# Shaping a minibinder for a STAS/SEC14 domain

A phenylalanine projects from a helix at this site, with isoleucines and a leucine nearby and an open strand edge alongside. The target is a STAS/SEC14 domain-containing protein from Candidatus Buchananbacteria. Every structure and binding effect described here is a computational prediction, with no measurement behind it.

Target sequence: MLTDFELLKTFSVSKQGEKIIKLVMFQGVTDVATNIRQAELIDQAINNVLINDNKFNGLVDLSALGPAAHYPSPKARQIYSDLVNQERLEKIAVIAPQLILRSIMHFIATKTMTNKPIKFFKDYNTALNWLMDKNETFLQIG

Starting binder, 71 residues: LKKGMTLLEQLEEILKNSSDDEFEDNVDKFFEEIFDDPSIEFSKKEMAQIISKLMAELKKRFGLEFKFYMN

Co-folded model of the target and the binder:
Amino acid sequence: MLTDFELLKTFSVSKQGEKIIKLVMFQGVTDVATNIRQAELIDQAINNVLINDNKFNGLVDLSALGPAAHYPSPKARQIYSDLVNQERLEKIAVIAPQLILRSIMHFIATKTMTNKPIKFFKDYNTALNWLMDKNETFLQIG
Amino acid sequence: LKKGMTLLEQLEEILKNSSDDEFEDNVDKFFEEIFDDPSIEFSKKEMAQIISKLMAELKKRFGLEFKFYMN
């Protein structure tokens, strides 16, 4: 079981510019209690960066994850769903270069039951361009 | 809409009909269609079956290994 100190090394949260909150995942965790604690620490880190009522976009970078993924426990999924459904969040880009990881993340995102735009990308630059584009219908892929 | 195919059967059809060059794009489109359609429901068991099938196919075609953990 990892300590909070060790868990804080498994991700990073930062602002990128004025409107983007970037979450980078370095390592997933398998133990149910540790999985819940990781989600709690991510939630705290995001809230620490979001001190005001301003709208923001999410950038979730999974490119550093190894060849394993963990389906979040029910409590962890609720924490992530609450983060996704908050009023201040406008849209989310997810970077997952590995096909299997993108596929898993689609399933997880479906379970949040959100109407927020969530798009999945192979690389950082296309994800960032989509997050910065205020005219989404002009640049919509598909 | 009443095609009678499960999500797993739809994935299997995609895998059968995709060349290695088309594989990734076709799989991405499959998952995007599931995400974009709120009328599509699936169980945790169905998700596990779909991911397991995809992992097996990735290993068969490209030698890629991946571990997926569910609680």

The binder began with its second and third helices against the target's Leu99 to Lys111, and its terminal strand paired with the target's Ala69 and Tyr71. Mutations always refer to the binder. Each variant was made from and compared with the template, the best design up to that point.

## 1. E24A

E24A was predicted to impair binding severely. In the second helix, Glu24 had rested against the target's Leu99 and formed salt bridges with its Arg102 and Lys122. The alanine variant could not be placed reliably, which suggests that the acid helped anchor the binder.

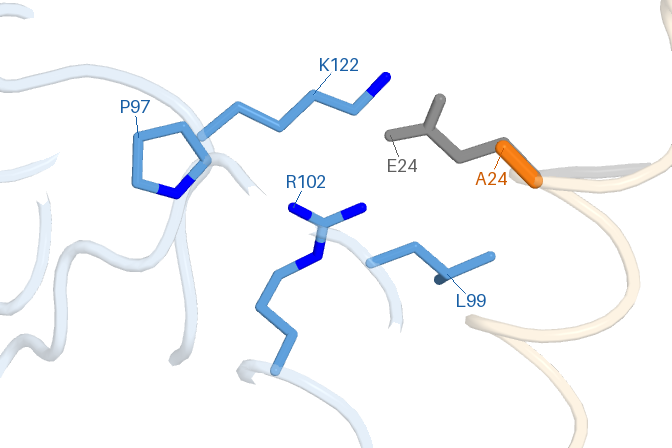
E24A laid onto the template's pose near Leu99, Arg102 and Lys122, with the old side chain gray, the new one orange and target residues blue. In every panel, a dashed line is a polar contact in that particular model; only those that persist from model to model count as bonds in the text.

## 2. F23Y

F23Y was expected to hurt. Both rings lay against the target's Leu99, but the binder's Phe35 and Ile51 lost touch with the target's Ile118 and Ile100, respectively. The added hydroxyl may have suited these nonpolar surroundings poorly.

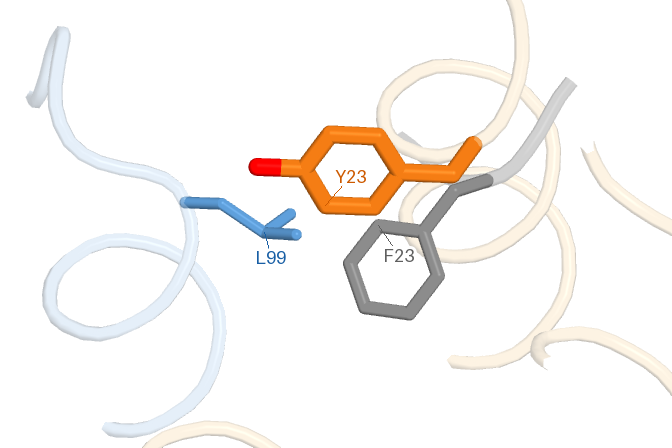
F23Y beside the target's Leu99.

## 3. K44D

With K44D, binding was predicted to improve. In the third helix, Lys44 had only grazed the target's Tyr71, whereas aspartate formed a salt bridge with its Arg77. Reversing the charge probably turned repulsion into attraction. The binder's terminal Asn71 also found new partners, and this variant became the template.

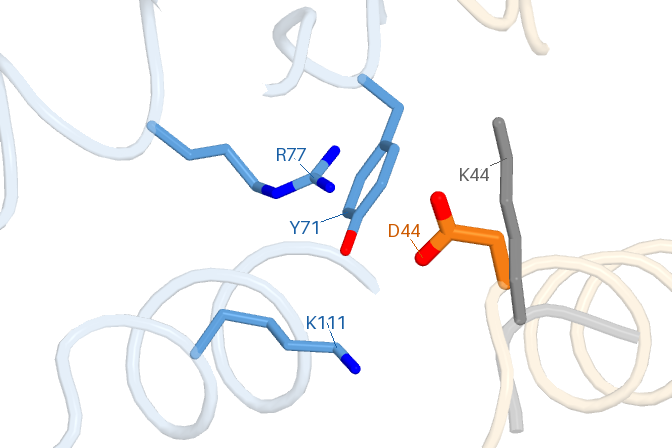
K44D near the target's Tyr71, Arg77 and Lys111.

## 4. F66Y

F66Y left predicted binding about the same. From the loop before the binder's strand, tyrosine still reached the target's Pro67 and Ile100. It gave up the target's Ala68 and Ala69, but the binder's strand picked up contacts with both, perhaps compensating. The template stayed.

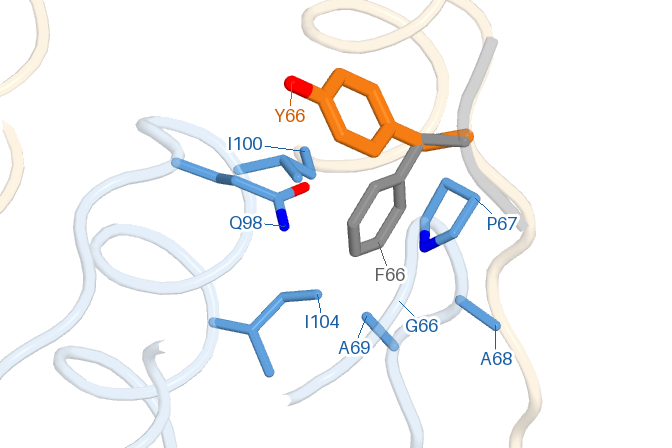
F66Y near the target's Pro67, Ala68, Ala69 and Ile100.

## 5. F31W + F35M + F42I + F68H

Together, F31W + F35M + F42I + F68H were expected to hurt. Trp31 added a hydrogen bond to the target's Ser103. However, Met35 and Ile42 both lost the target's Thr110, and His68 lost its Tyr71 and Ile104. Reduced nonpolar coverage may have outweighed the new bond, though no single mutation could be blamed.

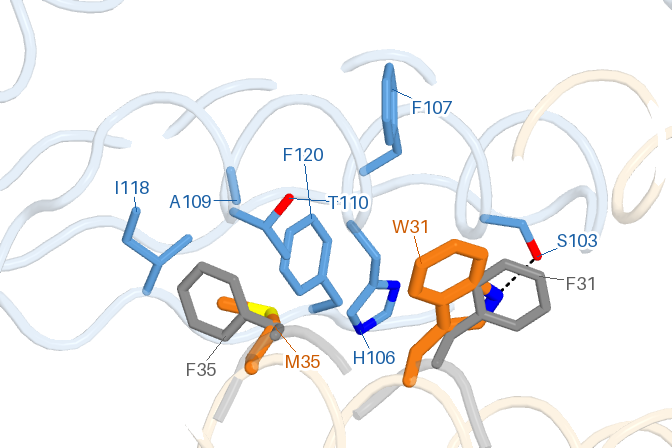
F35M and F31W near the target's Ser103, His106, Phe107 and Thr110.

## 6. D28F + F42I + I50Y + F68Y

D28F + F42I + I50Y + F68Y was predicted to impair binding. Phe28 traded a salt bridge with the target's Arg102 for packing there and at its Leu99. Ile42 again missed the target's Thr110, and Tyr50 no longer held its Phe107, while Tyr68 kept the old contacts. Any of these losses could have contributed.

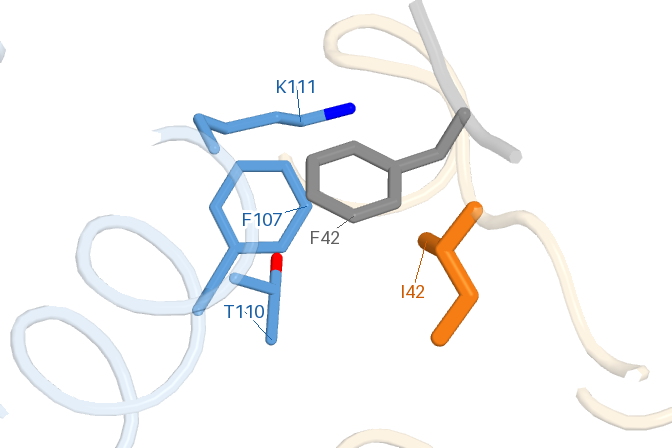
F42I beside the target's Phe107, Thr110 and Lys111.

## 7. L58F

L58F was expected to hurt. Leucine in the third helix had only brushed the target's Leu99 and Ile100, and phenylalanine pressed against both. Yet the binder's Ile51 lost the target's Ile100, so the larger ring may have displaced existing packing.

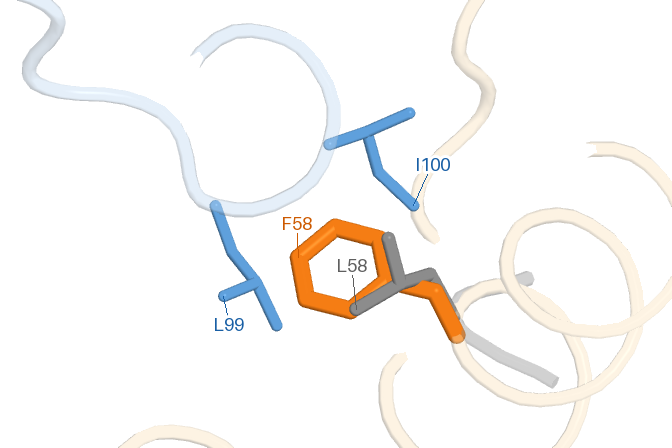
L58F beside the target's Leu99 and Ile100.

## 8. F35Q

F35Q was predicted to improve binding. Phenylalanine in the second helix had lain across the target's His106, Ala109, Thr110 and Ile118. Glutamine kept Ala109 and hydrogen-bonded to His106 and the backbone of Ile118. An amide can both donate and accept hydrogen bonds, which probably suited this partly polar patch. The mutation joined the template.

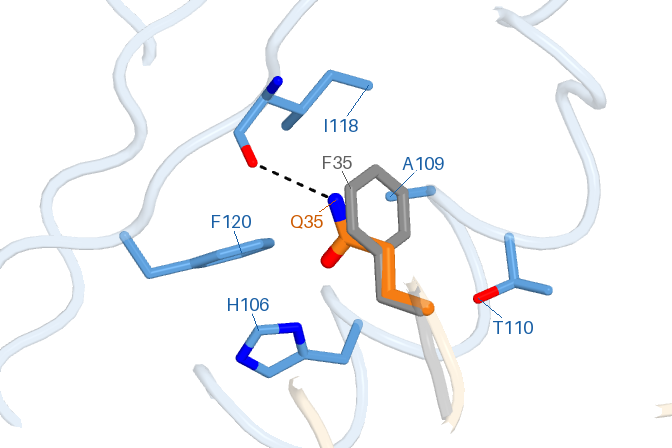
F35Q among the target's His106, Ala109, Thr110 and Ile118.

## 9. M55Q

No real change in binding was predicted for M55Q. Either side chain in the third helix leaned on the target's Ile100, suggesting that glutamine's methylene groups were enough. The template kept methionine.

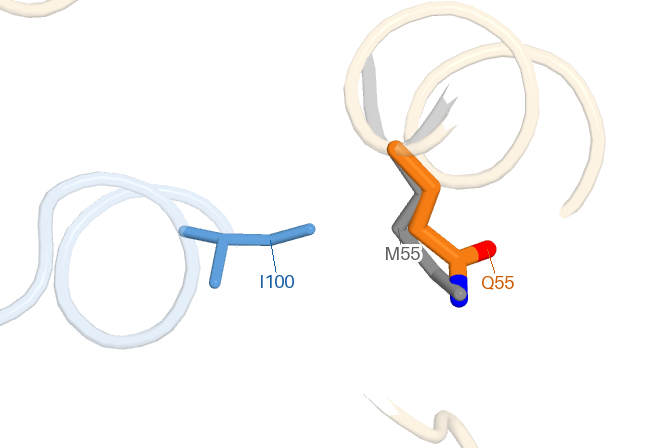
M55Q beside the target's Ile100.

## 10. F31L + F42H + I50V + L58F

F31L + F42H + I50V + L58F was expected to hurt badly. Leu31 and Val50 still met the target's Phe107, though with smaller side chains, and His42 added a hydrogen bond to its Thr110. Phe58 scarcely reached the target's Ile100, which the binder's Ile51 and Leu54 both lost. Looser hydrophobic packing was a plausible cause.

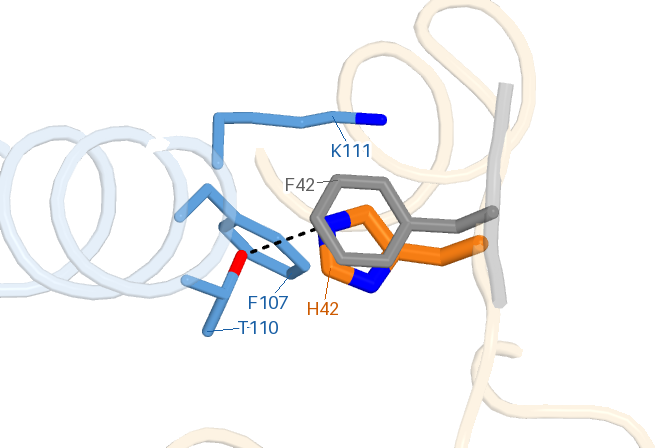
F42H beside the target's Phe107, Thr110 and Lys111.

## 11. F31Y + E32Q + Q35E + K67V

A large loss of binding was predicted for F31Y + E32Q + Q35E + K67V. Tyr31 gained a hydrogen bond to the target's Ser103, Gln32 left its His106, and Val67 kept the strand pairing but lost its Ala68. Glu35 held the target's His106 but dropped the bond to its Ile118 backbone, possibly because a carboxylate has no hydrogen to donate. The separate effects remained unresolved.

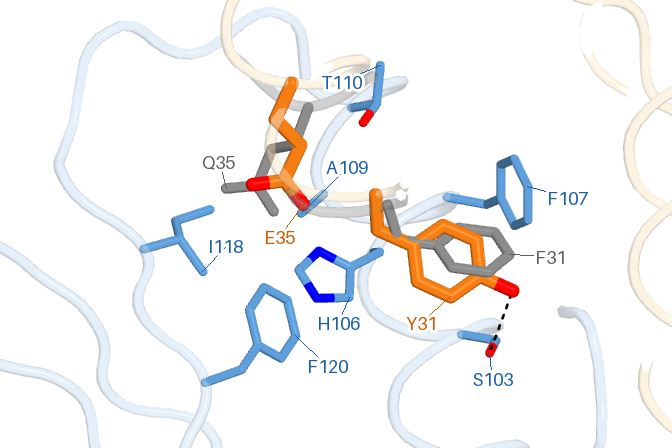
Q35E and F31Y near the target's Ser103, His106, Phe107 and Ile118.

## 12. E32Q + M47A + M55I + F66H

E32Q + M47A + M55I + F66H was expected to help. Gln32 stayed against the target's His106, Ala47 against its Tyr71 and Phe107, and Ile55 against its Ile100. His66 added a hydrogen bond to the backbone of the target's Pro67, while the binder's Lys67 lost its own. The contacts did not clearly explain the gain, and all four mutations entered the template.

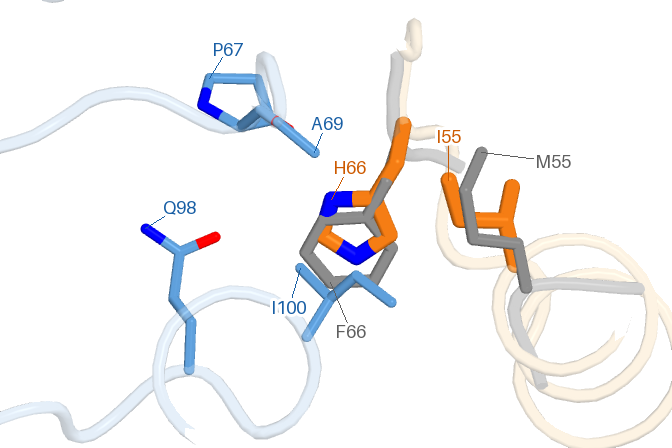
F66H and M55I near the target's Pro67, Gln98 and Ile100.

## 13. F68L

F68L made little difference to predicted binding. On the binder's strand, leucine retained the target's Ala69 but lost its Tyr71, so an aromatic ring appeared dispensable here. The template was unchanged.

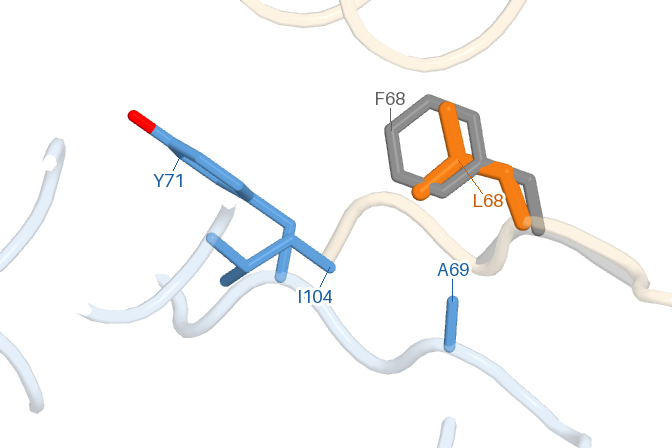
F68L near the target's Ala69, Tyr71 and Ile104.

## 14. F68M

F68M was predicted to impair binding. Methionine also lost the target's Tyr71, and made only glancing contact with its Ala69. The flexible chain may have filled this space less firmly than a ring or a branched leucine.

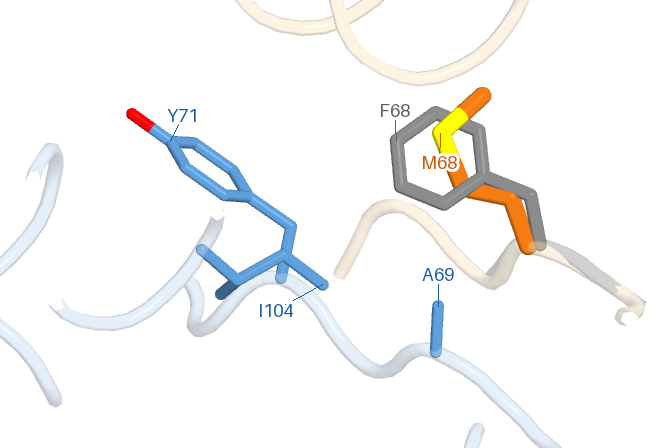
F68M near the target's Ala69, Tyr71 and Ile104.

## 15. I34M + A47Q + I50W + H66L

I34M + A47Q + I50W + H66L was expected to hurt considerably. Met34, Gln47 and Trp50 all still touched the target's Phe107, but their added length or bulk may have crowded it. Leu66 also lacked histidine's hydrogen bond to the target's Pro67 backbone. Neither explanation was tested in isolation here.

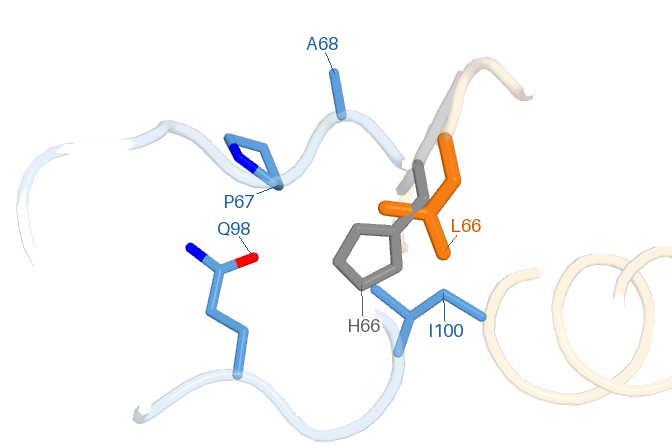
H66L near the target's Pro67 and Ile100.

## 16. I51F

Predicted binding held roughly steady with I51F. From the third helix, the ring kept the target's Ile100, Ser103, Ile104 and Phe107 and added its Tyr71. The binder's His66 lost its packing against the target's Pro67, perhaps offsetting that gain. Isoleucine stayed in the template.

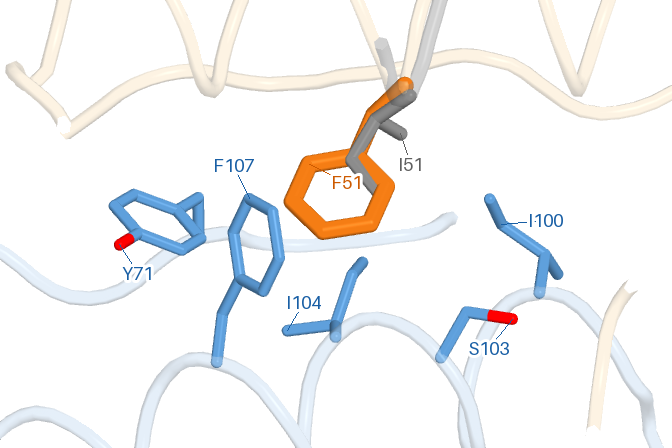
I51F among the target's Tyr71, Ile100, Ser103, Ile104 and Phe107.

## 17. I34W

I34W was predicted to impair binding. Like isoleucine, tryptophan in the second helix met the target's Phe107, so its bulk brought no new partner. Crowding was possible, although the contacts did not establish it.

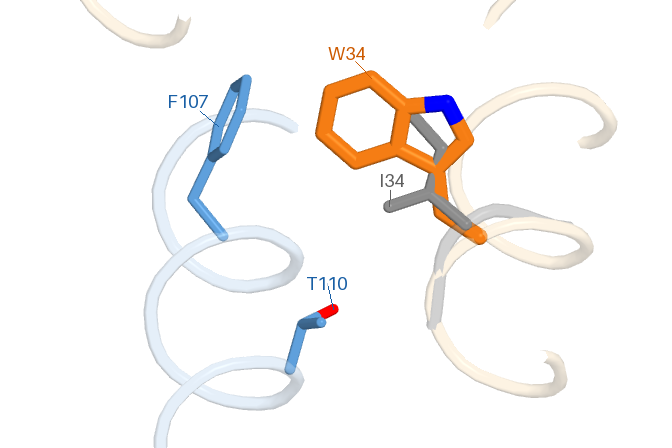
I34W near the target's Phe107 and Thr110.

## 18. Q35E + L58I + E65L + Y69P

Q35E + L58I + E65L + Y69P was expected to hurt severely. Glu35 again lost the bond to the target's Ile118 backbone, and neither Ile58 nor Leu65 held a steady contact. Pro69 lost tyrosine's backbone pairing with the target's Ala69 and Tyr71. Proline has no backbone NH and fits strands poorly, making it a likely contributor.

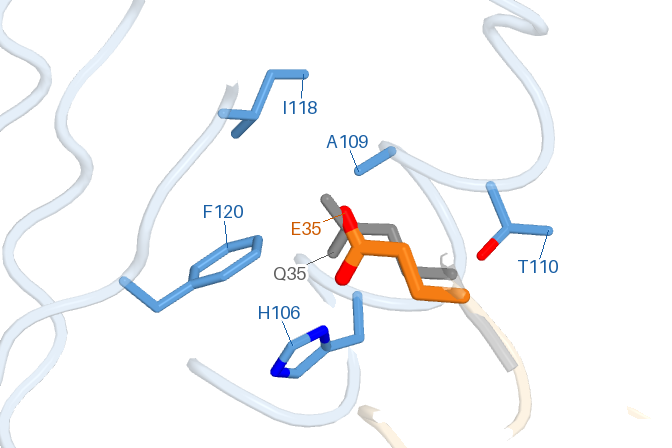
Q35E near the target's His106, Ala109 and Ile118.

## The resulting design

The best design was variant 12, carrying E32Q + F35Q + K44D + M47A + M55I + F66H. Its interface was modelled with confidence, and it was predicted to bind far better than the starting binder.

Final sequence: LKKGMTLLEQLEEILKNSSDDEFEDNVDKFFQEIQDDPSIEFSDKEAAQIISKLIAELKKRFGLEHKFYMN

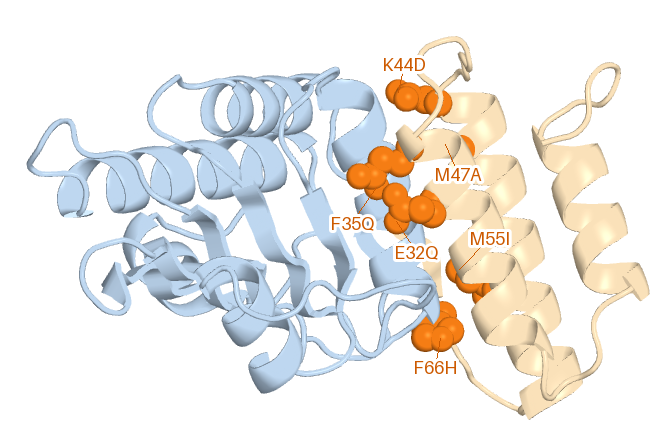
The whole final complex, with the target pale blue, the binder pale orange and side chains that differ from the start as orange spheres.

## What this target wants

The predictions favored close nonpolar packing along the target's helix. The binder's Phe31, Ile34, Phe42, Ala47, Ile50 and Ile51 surrounded the target's Phe107. Its Phe23 and Val27 covered the target's Leu99, and its Ile51, Leu54 and Ile55 covered the target's Ile100.

Around that core, they favored matched polar groups: the binder's Glu24 and Asp28 facing the target's Arg102, Asp44 facing the target's Arg77, and Gln35 reaching the target's His106 and Ile118 backbone. The binder's strand paired with the target's through Lys67 and Tyr69, preceded by a ring at position 66. Phenylalanine or leucine served at binder position 68, and positions 51 and 55 also allowed some variation.

In the binder, the predictions argued against removing the acid at 24, or placing tyrosine at 23, tryptophan at 34, phenylalanine at 58 or methionine at 68. Glutamate at 35, isoleucine at 42 and proline at 69 also looked unfavorable, though they were only seen alongside other mutations.